Designing a minibinder for a bacterial SCP2 domain-containing protein

Our target is a bacterial SCP2 domain-containing protein, with this sequence: MKFSLLLFLIGAKLRLTGLASGEFRKLLRRERFILVIGTADGSRARTFRVGNGWARSRRGADPRADTELVWCDPETAACIMLSKNELDVYSAIGSSKLRILGNFKYAMWFMRLAG

Our starting minibinder is: SVYFVFQNAIKKILKLPKEEAKVRLEDVLNVVQGYKRWLEEKVEDKDEDVIEEIRSLEIIEKKIKSLLKELS

In silico complex, binder last:
């Protein structure tokens, strides 16, 4: 439950920040991609779409995703996301608790946006 | 650019106690090596931007390896 709520809140944060900040919207214009964050068992996922100065999200996995961030389990994901420490994210990748599938550039960019 | 993202991460790590810094640098190195490998293996047509990204990752990789040796 925490995992899905945190993903929803990330989507809400990106949308609200985009409404409030022209600088953030300019940053969003620099890239165009579809990114999915989900769990290894496939039971939980959210799709984020960045493009044309907008960030949108919806529940579920989009098969057209350029990049997938796959967490080993939702409890580990929630713990690390709540720590709000980017070094913990790098450590999760290094220890295979978080796998990046597809284009790494978009994963790195998204983690900076969402942080 | 991802080069500056990793440089900033390294700067943060070097402020940490030595033993923690070693672990964090190893984790970042794995990420850098994974991204470089993806660019080398999965991108079929490597334009100038992709080649430059690979070179930037090689610079970061060498820096991290040097720092890990110093911290040994």
């Amino acid at each position: 439950m925490k995992f899905s709520l945190l993903l929803f809140l990330i989507g809400a944060k990106l949308r609200l920040t985009g409404l409030a900040s022209g600088e953030f919207r300019k940053l969003l214009r620099r890239e165009r991609f579809i990114l999915v964050i989900g769990t290894a068992d496939g039971s939980r996922a959210r799709t984020f779409r960045v493009g044309n100065g907008w960030a949108r999200s919806r529940r579920g996995a989009d098969p057209r995703a350029d990049t997938e961030l796959v967490w080993c389990d939702p409890e580990t994901a929630a713990c690390i996301m709540l720590s709000k420490n980017e070094l913990d994210v790098y450590s999760a990748i290094g220890s295979s608790k978080l796998r990046i599938l597809g284009n790494f550039k978009y994963a790195m960019w998204f983690m900076r946006l969402a942080g | 650019s991802v080069y500056f993202v990793f440089q900033n991460a390294i700067k943060k790590i070097l402020k940490l106690p030595k033993e923690e810094a070693k672990v964090r640098l190893e984790d970042v190195l794995n990420v850098v090596q994974g991204y470089k490998r993806w660019l080398e293996e999965k991108v079929e047509d490597k334009d100038e931007d992709v080649i430059e990204e690979i070179r930037s990752l090689e610079i970061i990789e060498k820096k991290i390896k040097s720092l890990l040796k110093e911290l040994s």

Every structure and outcome here comes from computation, and none from an assay.

We begin with F6N/A9I/Y35N/W38Y. On the binder's first helix, Phe6 grazes the target's Tyr90 and Met108, and Ala9 rests on Tyr90. On its second, Tyr35 lies against the target's Phe104 and Lys105, and Trp38 covers Gly102 through Phe104, hydrogen-bonding to the Gly102 backbone. The prediction is reduced affinity. Ile9 adds the target's Glu86, but Asn6 loses touch, Asn35 gives up Lys105 and Tyr38 lacks the hydrogen bond. Shrinking the aromatics may be the cost, though we cannot separate the mutations.

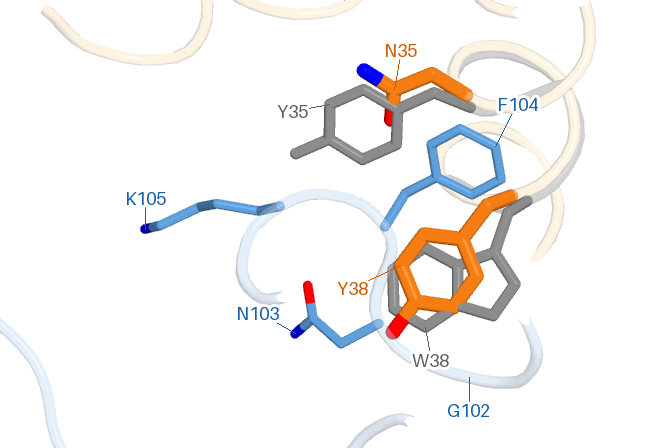
W38Y and Y35N by the target's Gly102 to Lys105, with old side chains gray, new ones orange and target residues blue. In every panel, a dashed line is a polar contact in that particular model; the description keeps to bonds found in a majority of the models.

Trial two, again on the starting design, is K12R/R24L. Lys12 forms a salt bridge with the target's Glu86. Arg24, on the second helix, bridges to the target's Asp88, lies on Leu87, and hydrogen-bonds to that residue's backbone and to Ser91. This variant is predicted to lose a great deal of affinity. No reliable complex emerges. I suspect R24L, since leucine can make none of those polar interactions, but K12R may contribute.

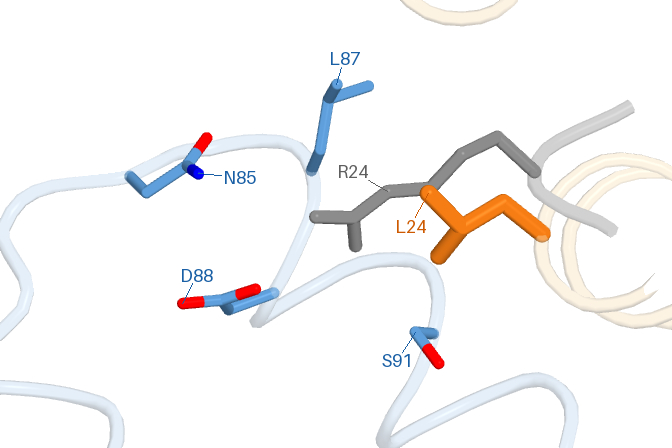
R24L with the target's Asn85, Leu87, Asp88 and Ser91.

Next comes V5E, on the first helix, where valine leans on the target's Arg112. The interface is predicted to bind better. Glu5 keeps that contact and adds a salt bridge, so the gain probably comes from matching the arginine's positive charge. This design becomes the incumbent, the best so far, on which we build.

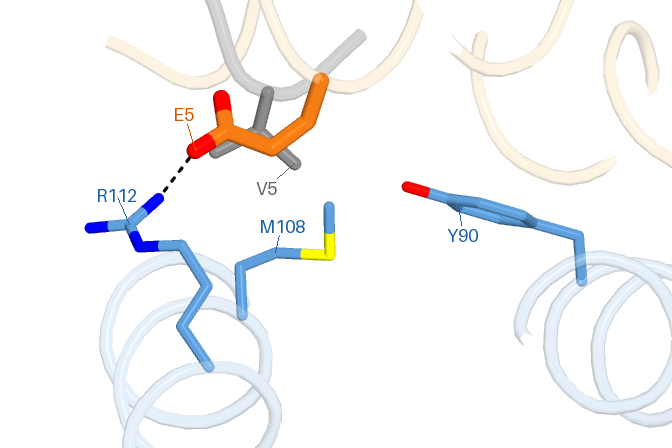
V5E with the target's Tyr90, Met108 and Arg112.

Trial four is D27E/G34L, both on the second helix. Asp27 hydrogen-bonds to the target's Ser91, while Gly34 has no lasting contact. With these introduced, the modelled complex is tighter. Glu27 keeps the bond and extends to the target's Gly94, Leu34 meets Phe104, and Tyr35 now also touches Met108. Better surface coverage could explain it, as could replacing a flexible glycine within a helix. Both mutations enter the incumbent.

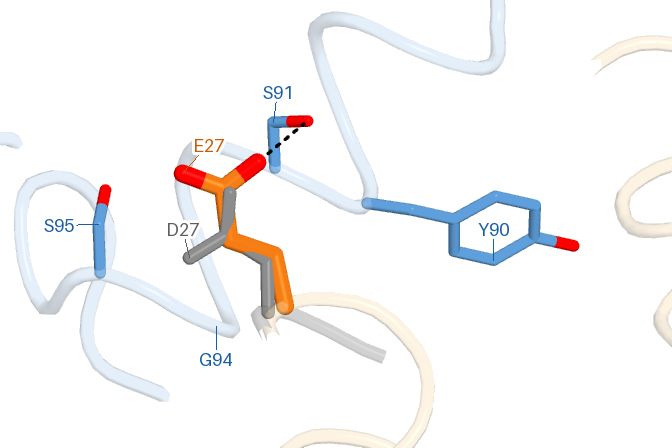
D27E with the target's Tyr90, Ser91, Gly94 and Ser95.

Now we try E5L/K12Q. Glu5 pairs with the target's Arg112, though it also sits near the like-charged Glu86, and Lys12 pairs with Glu86. We expect lower affinity from this one. Leu5 moves to the target's Tyr90, and Gln12 only brushes Glu86 and Leu87. Losing the salt bridges is the likely reason, and the incumbent stays.

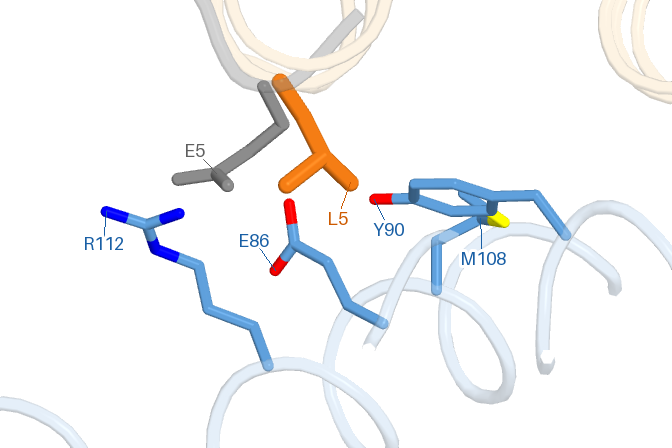
E5L with the target's Glu86, Tyr90, Met108 and Arg112.

Trial six, E40V/D49E, changes residues on the second and third helices that make no regular contact with the target. The variant keeps about the same predicted affinity. Neither replacement engages the target, which presumably explains it, and we keep neither.

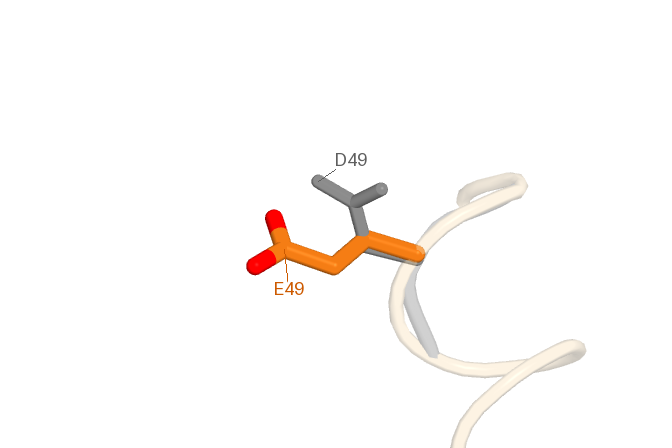
D49E, with no target residue near enough to draw.

Then comes L16V, in a binder loop where leucine just reaches the target's Leu87. The modelled interface binds about as before. Val16 falls out of contact and Lys12 settles against Leu87, so the leucine appears dispensable. The incumbent is unchanged.

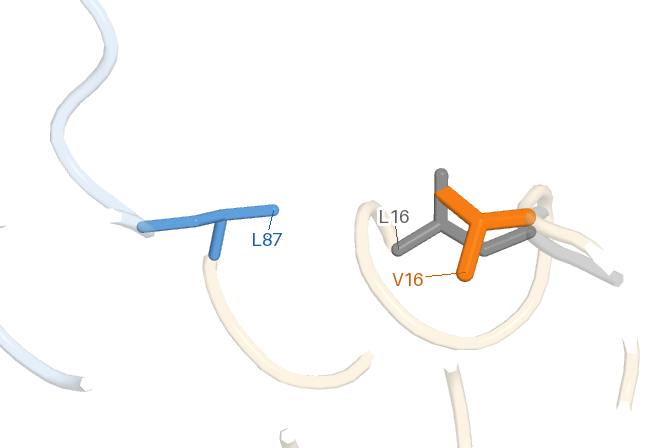
L16V with the target's Leu87.

Trial eight takes E5L alone, replacing the partner of the target's Arg112. The predicted complex is much weaker. Leu5 leaves the arginine for the target's Met108, and hydrophobic contact seems a poor substitute for the charge pair. The contacts do not explain why this fares worse than E5L/K12Q. Glu5 stays.

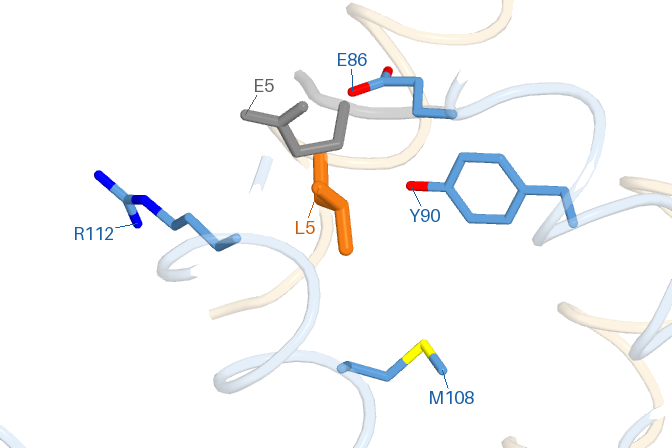
E5L with the target's Glu86, Tyr90, Met108 and Arg112.

Next is V2W/K12Q/R24Q/N30F. Val2, near the binder's start, touches the target's Met108. Lys12 pairs with Glu86, Arg24 holds Leu87, Asp88 and Ser91, and Asn30, on the second helix, hydrogen-bonds to the target's Gly94 backbone. The computed effect is a large drop in affinity. We get no trustworthy arrangement to inspect. Glutamine cannot supply the charge of Arg24, but losing Lys12 or adding bulky rings could matter too. We discard the set.

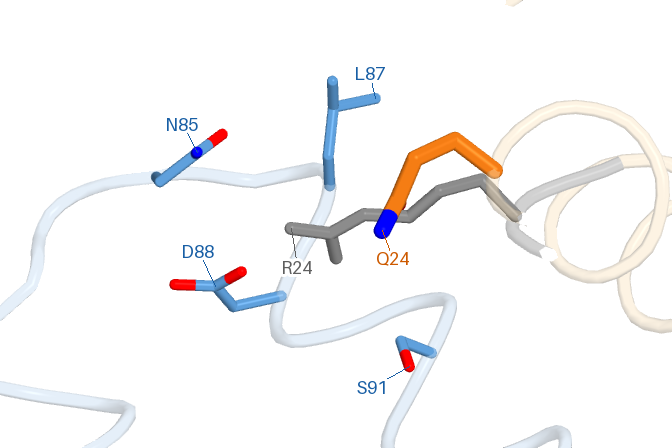
R24Q with the target's Asn85, Leu87, Asp88 and Ser91.

Trial ten is E5D/R24N/L34F/Y35F. Glu5 and Arg24 bridge to the target's Arg112 and Asp88, Leu34 touches Phe104, and Tyr35 spans Phe104, Lys105 and Met108. This variant is expected to lose much of its affinity, and is dropped. Again the placement is uncertain. Every variant lacking Arg24 has gone this way, which suggests it is an anchor, although it has never been changed alone.

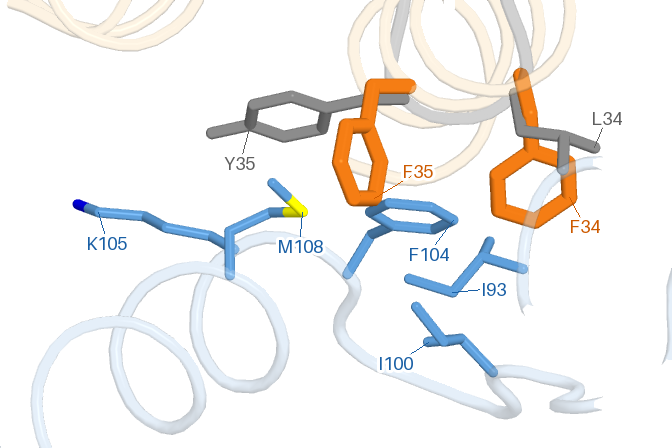
Y35F and L34F, laid onto the earlier design's pose, with the target's Ile93, Ile100, Phe104, Lys105 and Met108.

We turn to F6L/E27R. In the incumbent, Phe6 contacts the target's Tyr90 and Met108, and Glu27 lies along Ser91 and Gly94, hydrogen-bonding to the serine. The interface is predicted to bind no differently. Leu6 retains only Tyr90, while Arg27 loses the bond but reaches the target's Ser95. Unless the effects cancel, position 27 seems to tolerate either charge against this uncharged patch. Neither mutation is adopted.

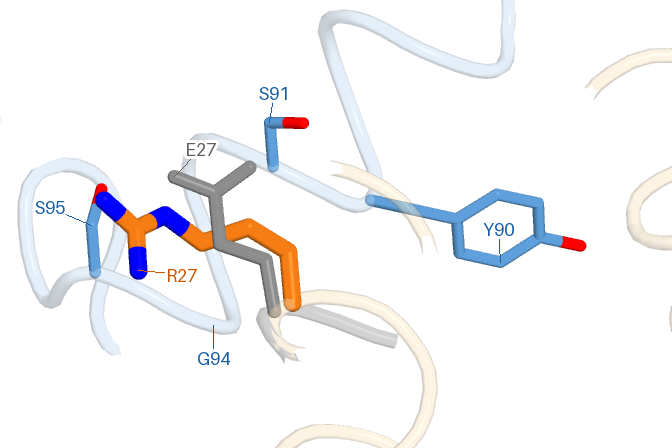
E27R with the target's Tyr90, Ser91, Gly94 and Ser95.

Trial twelve is D49E alone, at a third-helix aspartate that stands clear of the target. The computed complex is essentially as tight as before. The longer acid also finds no partner, and the incumbent stands.

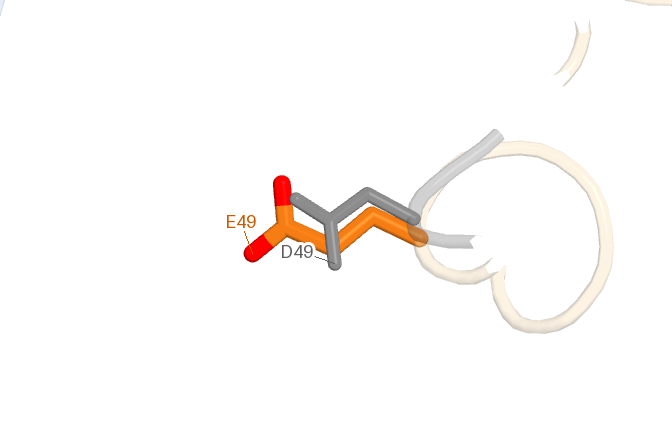
D49E, with no target residue close enough to show.

Now consider V31P. Val31, midway along the second helix, sits against the target's Tyr90 and Ile93. The prediction is sharply reduced affinity. Pro31 touches the same residues, but Phe6 loses the target's Met108 and Glu27 loses Gly94. Proline lacks the backbone hydrogen that a helix needs for bonding, so it probably strains the helix carrying much of the interface. We retain valine.

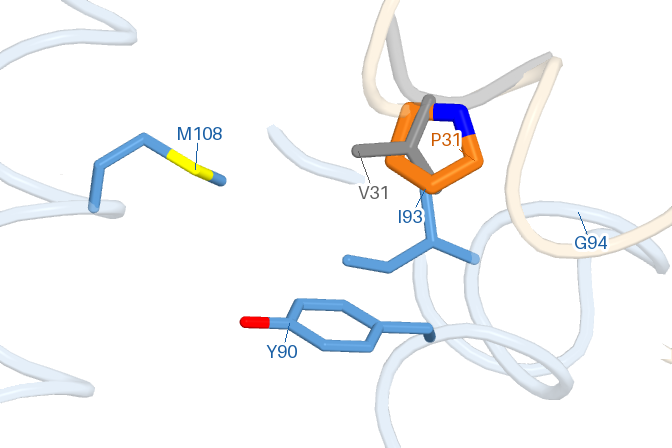
V31P with the target's Tyr90, Ile93, Gly94 and Met108.

Trial fourteen, L34A, trims the side chain lying on the target's Phe104. The variant is predicted to hold its affinity. Ala34 still reaches the ring, so leucine's bulk seems unnecessary. That does not assign the earlier gain to D27E, because alanine also suits a helix better than glycine does. Leu34 remains in the incumbent.

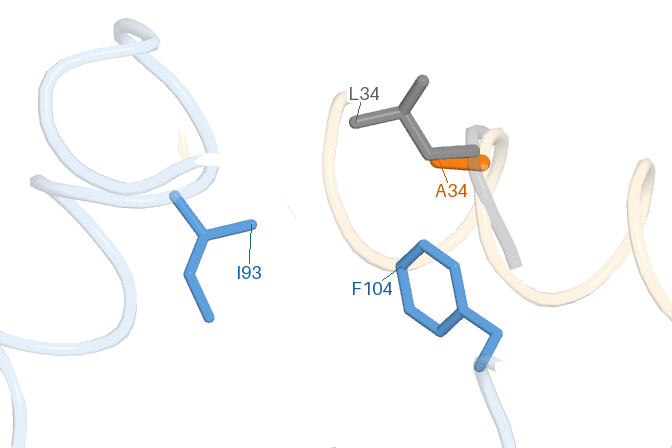
L34A with the target's Ile93 and Phe104.

Next we have A9V/E26S/D45E/D49E. Ala9 rests on the target's Tyr90, while Glu26 on the second helix, Asp45 in a loop and Asp49 have no stable target contact. The modelled interface binds better. Val9 stays on Tyr90, Ser26 and Glu45 remain uninvolved, and Glu49 skims the target's Lys105. Elsewhere, the binder's Glu53 forms a salt bridge with Lys105, Lys12 meets Leu87, and Glu5 is no longer close to Glu86. A fuller fit on the tyrosine and better charge pairing are both plausible causes. D49E alone made little difference earlier, but the rest are not isolated. This is our new incumbent.

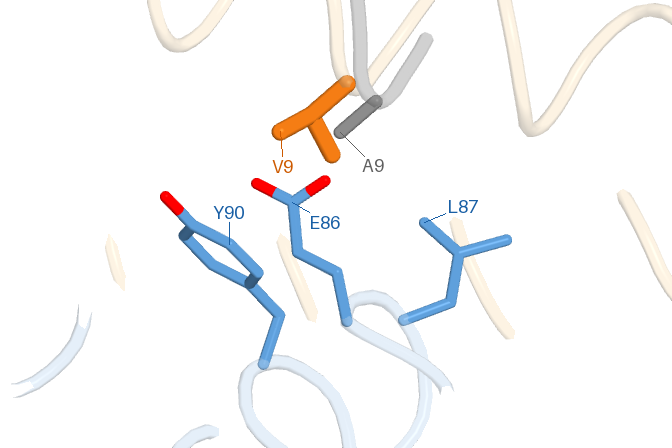
A9V with the target's Glu86, Leu87 and Tyr90.

Trial sixteen, E5W, returns to the glutamate paired with the target's Arg112. The complex is predicted to be weaker. Trp5 spreads across the target's Tyr90, Met108 and Arg112 and hydrogen-bonds to Tyr90, but the salt bridge is gone, and Phe6 and Val31 lose their hold on that tyrosine. The ring apparently displaces useful contacts without making up for the charge. We keep Glu5.

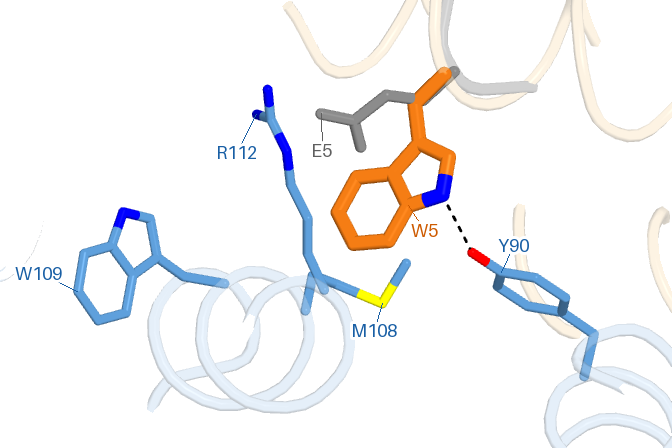
E5W with the target's Tyr90, Met108, Trp109 and Arg112.

Then we try V31S/Y35H. Val31 touches the target's Tyr90 and Ile93, and Tyr35 covers Phe104, Lys105 and Met108. We expect a large reduction in affinity here. Ser31 hydrogen-bonds to the target's Gly94 backbone but leaves Tyr90, His35 keeps only Phe104, and both Leu34 and Trp38 lose Phe104. Smaller, more polar side chains probably cover this hydrophobic surface poorly, though either mutation could dominate. The incumbent holds.

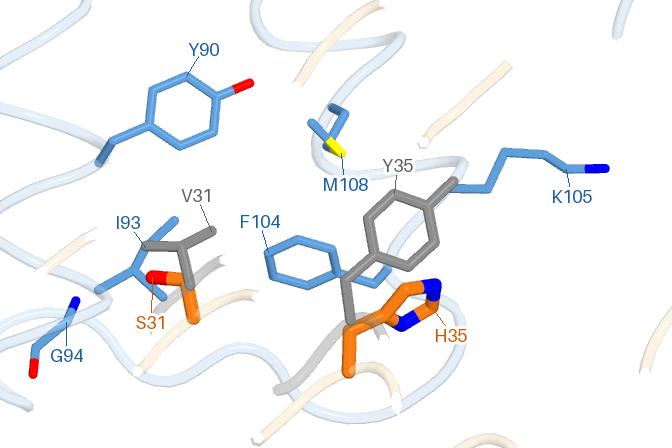
V31S and Y35H with the target's Tyr90, Ile93, Gly94, Phe104, Lys105 and Met108.

Trial eighteen is E5Q/V9T/E27R/E49I. Glu5 pairs with the target's Arg112, Val9 sits on Tyr90, Glu27 bonds to Ser91, and Glu49 brushes Lys105. The variant suffers a large predicted loss of affinity. Gln5 and Thr9 hydrogen-bond to the target's Tyr90 and Glu86 respectively, Arg27 reaches Ser95 without bonding to Ser91, and Ile49 is out of contact. The salt bridges from positions 5 and 53 both disappear. Since E27R was tolerated alongside F6L, those lost pairs are my leading suspects. Nothing is carried forward.

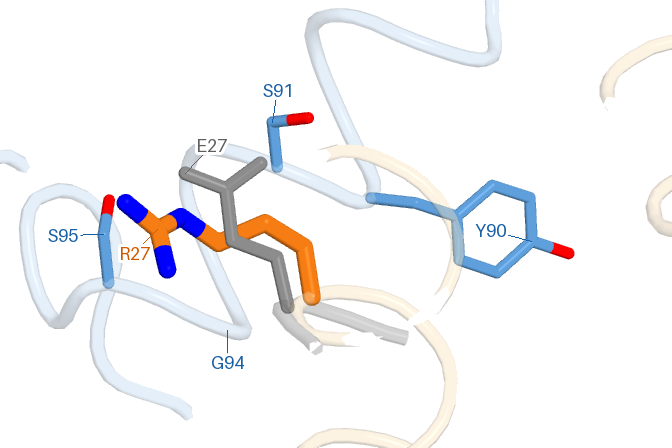
E27R with the target's Tyr90, Ser91, Gly94 and Ser95.

Trial nineteen is E27H, where the glutamate hydrogen-bonds to the target's Ser91 and touches Gly94. The interface is expected to bind about equally well. His27 preserves those contacts and adds the target's Ser95, again suggesting that a negative charge is optional here. The incumbent stays.

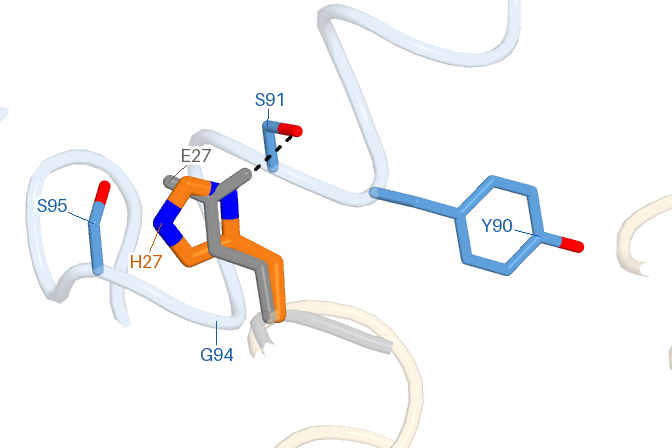
E27H with the target's Tyr90, Ser91, Gly94 and Ser95.

The best design overall is therefore the one from trial fifteen, carrying V5E/A9V/E26S/D27E/G34L/D45E/D49E. It has a confidently modelled interface and is predicted to bind far better than the start.

Its sequence is: SVYFEFQNVIKKILKLPKEEAKVRLSEVLNVVQLYKRWLEEKVEEKDEEVIEEIRSLEIIEKKIKSLLKELS

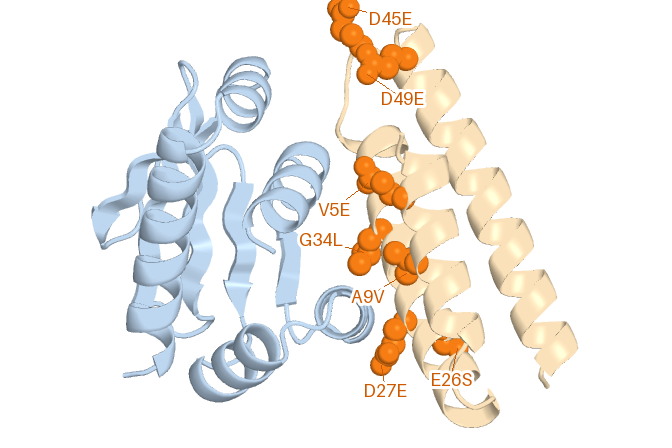
The whole final complex, with the target pale blue, the binder pale orange and side chains that differ from the start as orange spheres.

So what does this target want? The predictions favor a hydrophobic center bordered by matched charges. The clearest case is glutamate at binder position 5, facing the target's Arg112, where it outperforms valine, leucine and tryptophan. They also favor keeping Arg24 against the target's Leu87, Asp88 and Ser91, though that evidence comes from combined mutations. Lys12 and Glu53 pair with the target's Glu86 and Lys105, with their separate contributions untested.

In the center, the favored design puts the binder's Phe6, Val9 and Val31 on the target's Tyr90, Ile13 on Leu87, and the large aromatics Tyr35 and Trp38 around Phe104 and Lys105. Its Asn30 and Trp38 also hydrogen-bond to the target's backbone. There is more freedom at position 27, where histidine does about as well as glutamate, and at position 34, where alanine matches leucine.

The predictions argue against trading salt bridges for extra nonpolar contact, putting proline into the second helix, and swapping the central valine at 31 and the aromatics at 35 and 38 for smaller or more polar residues.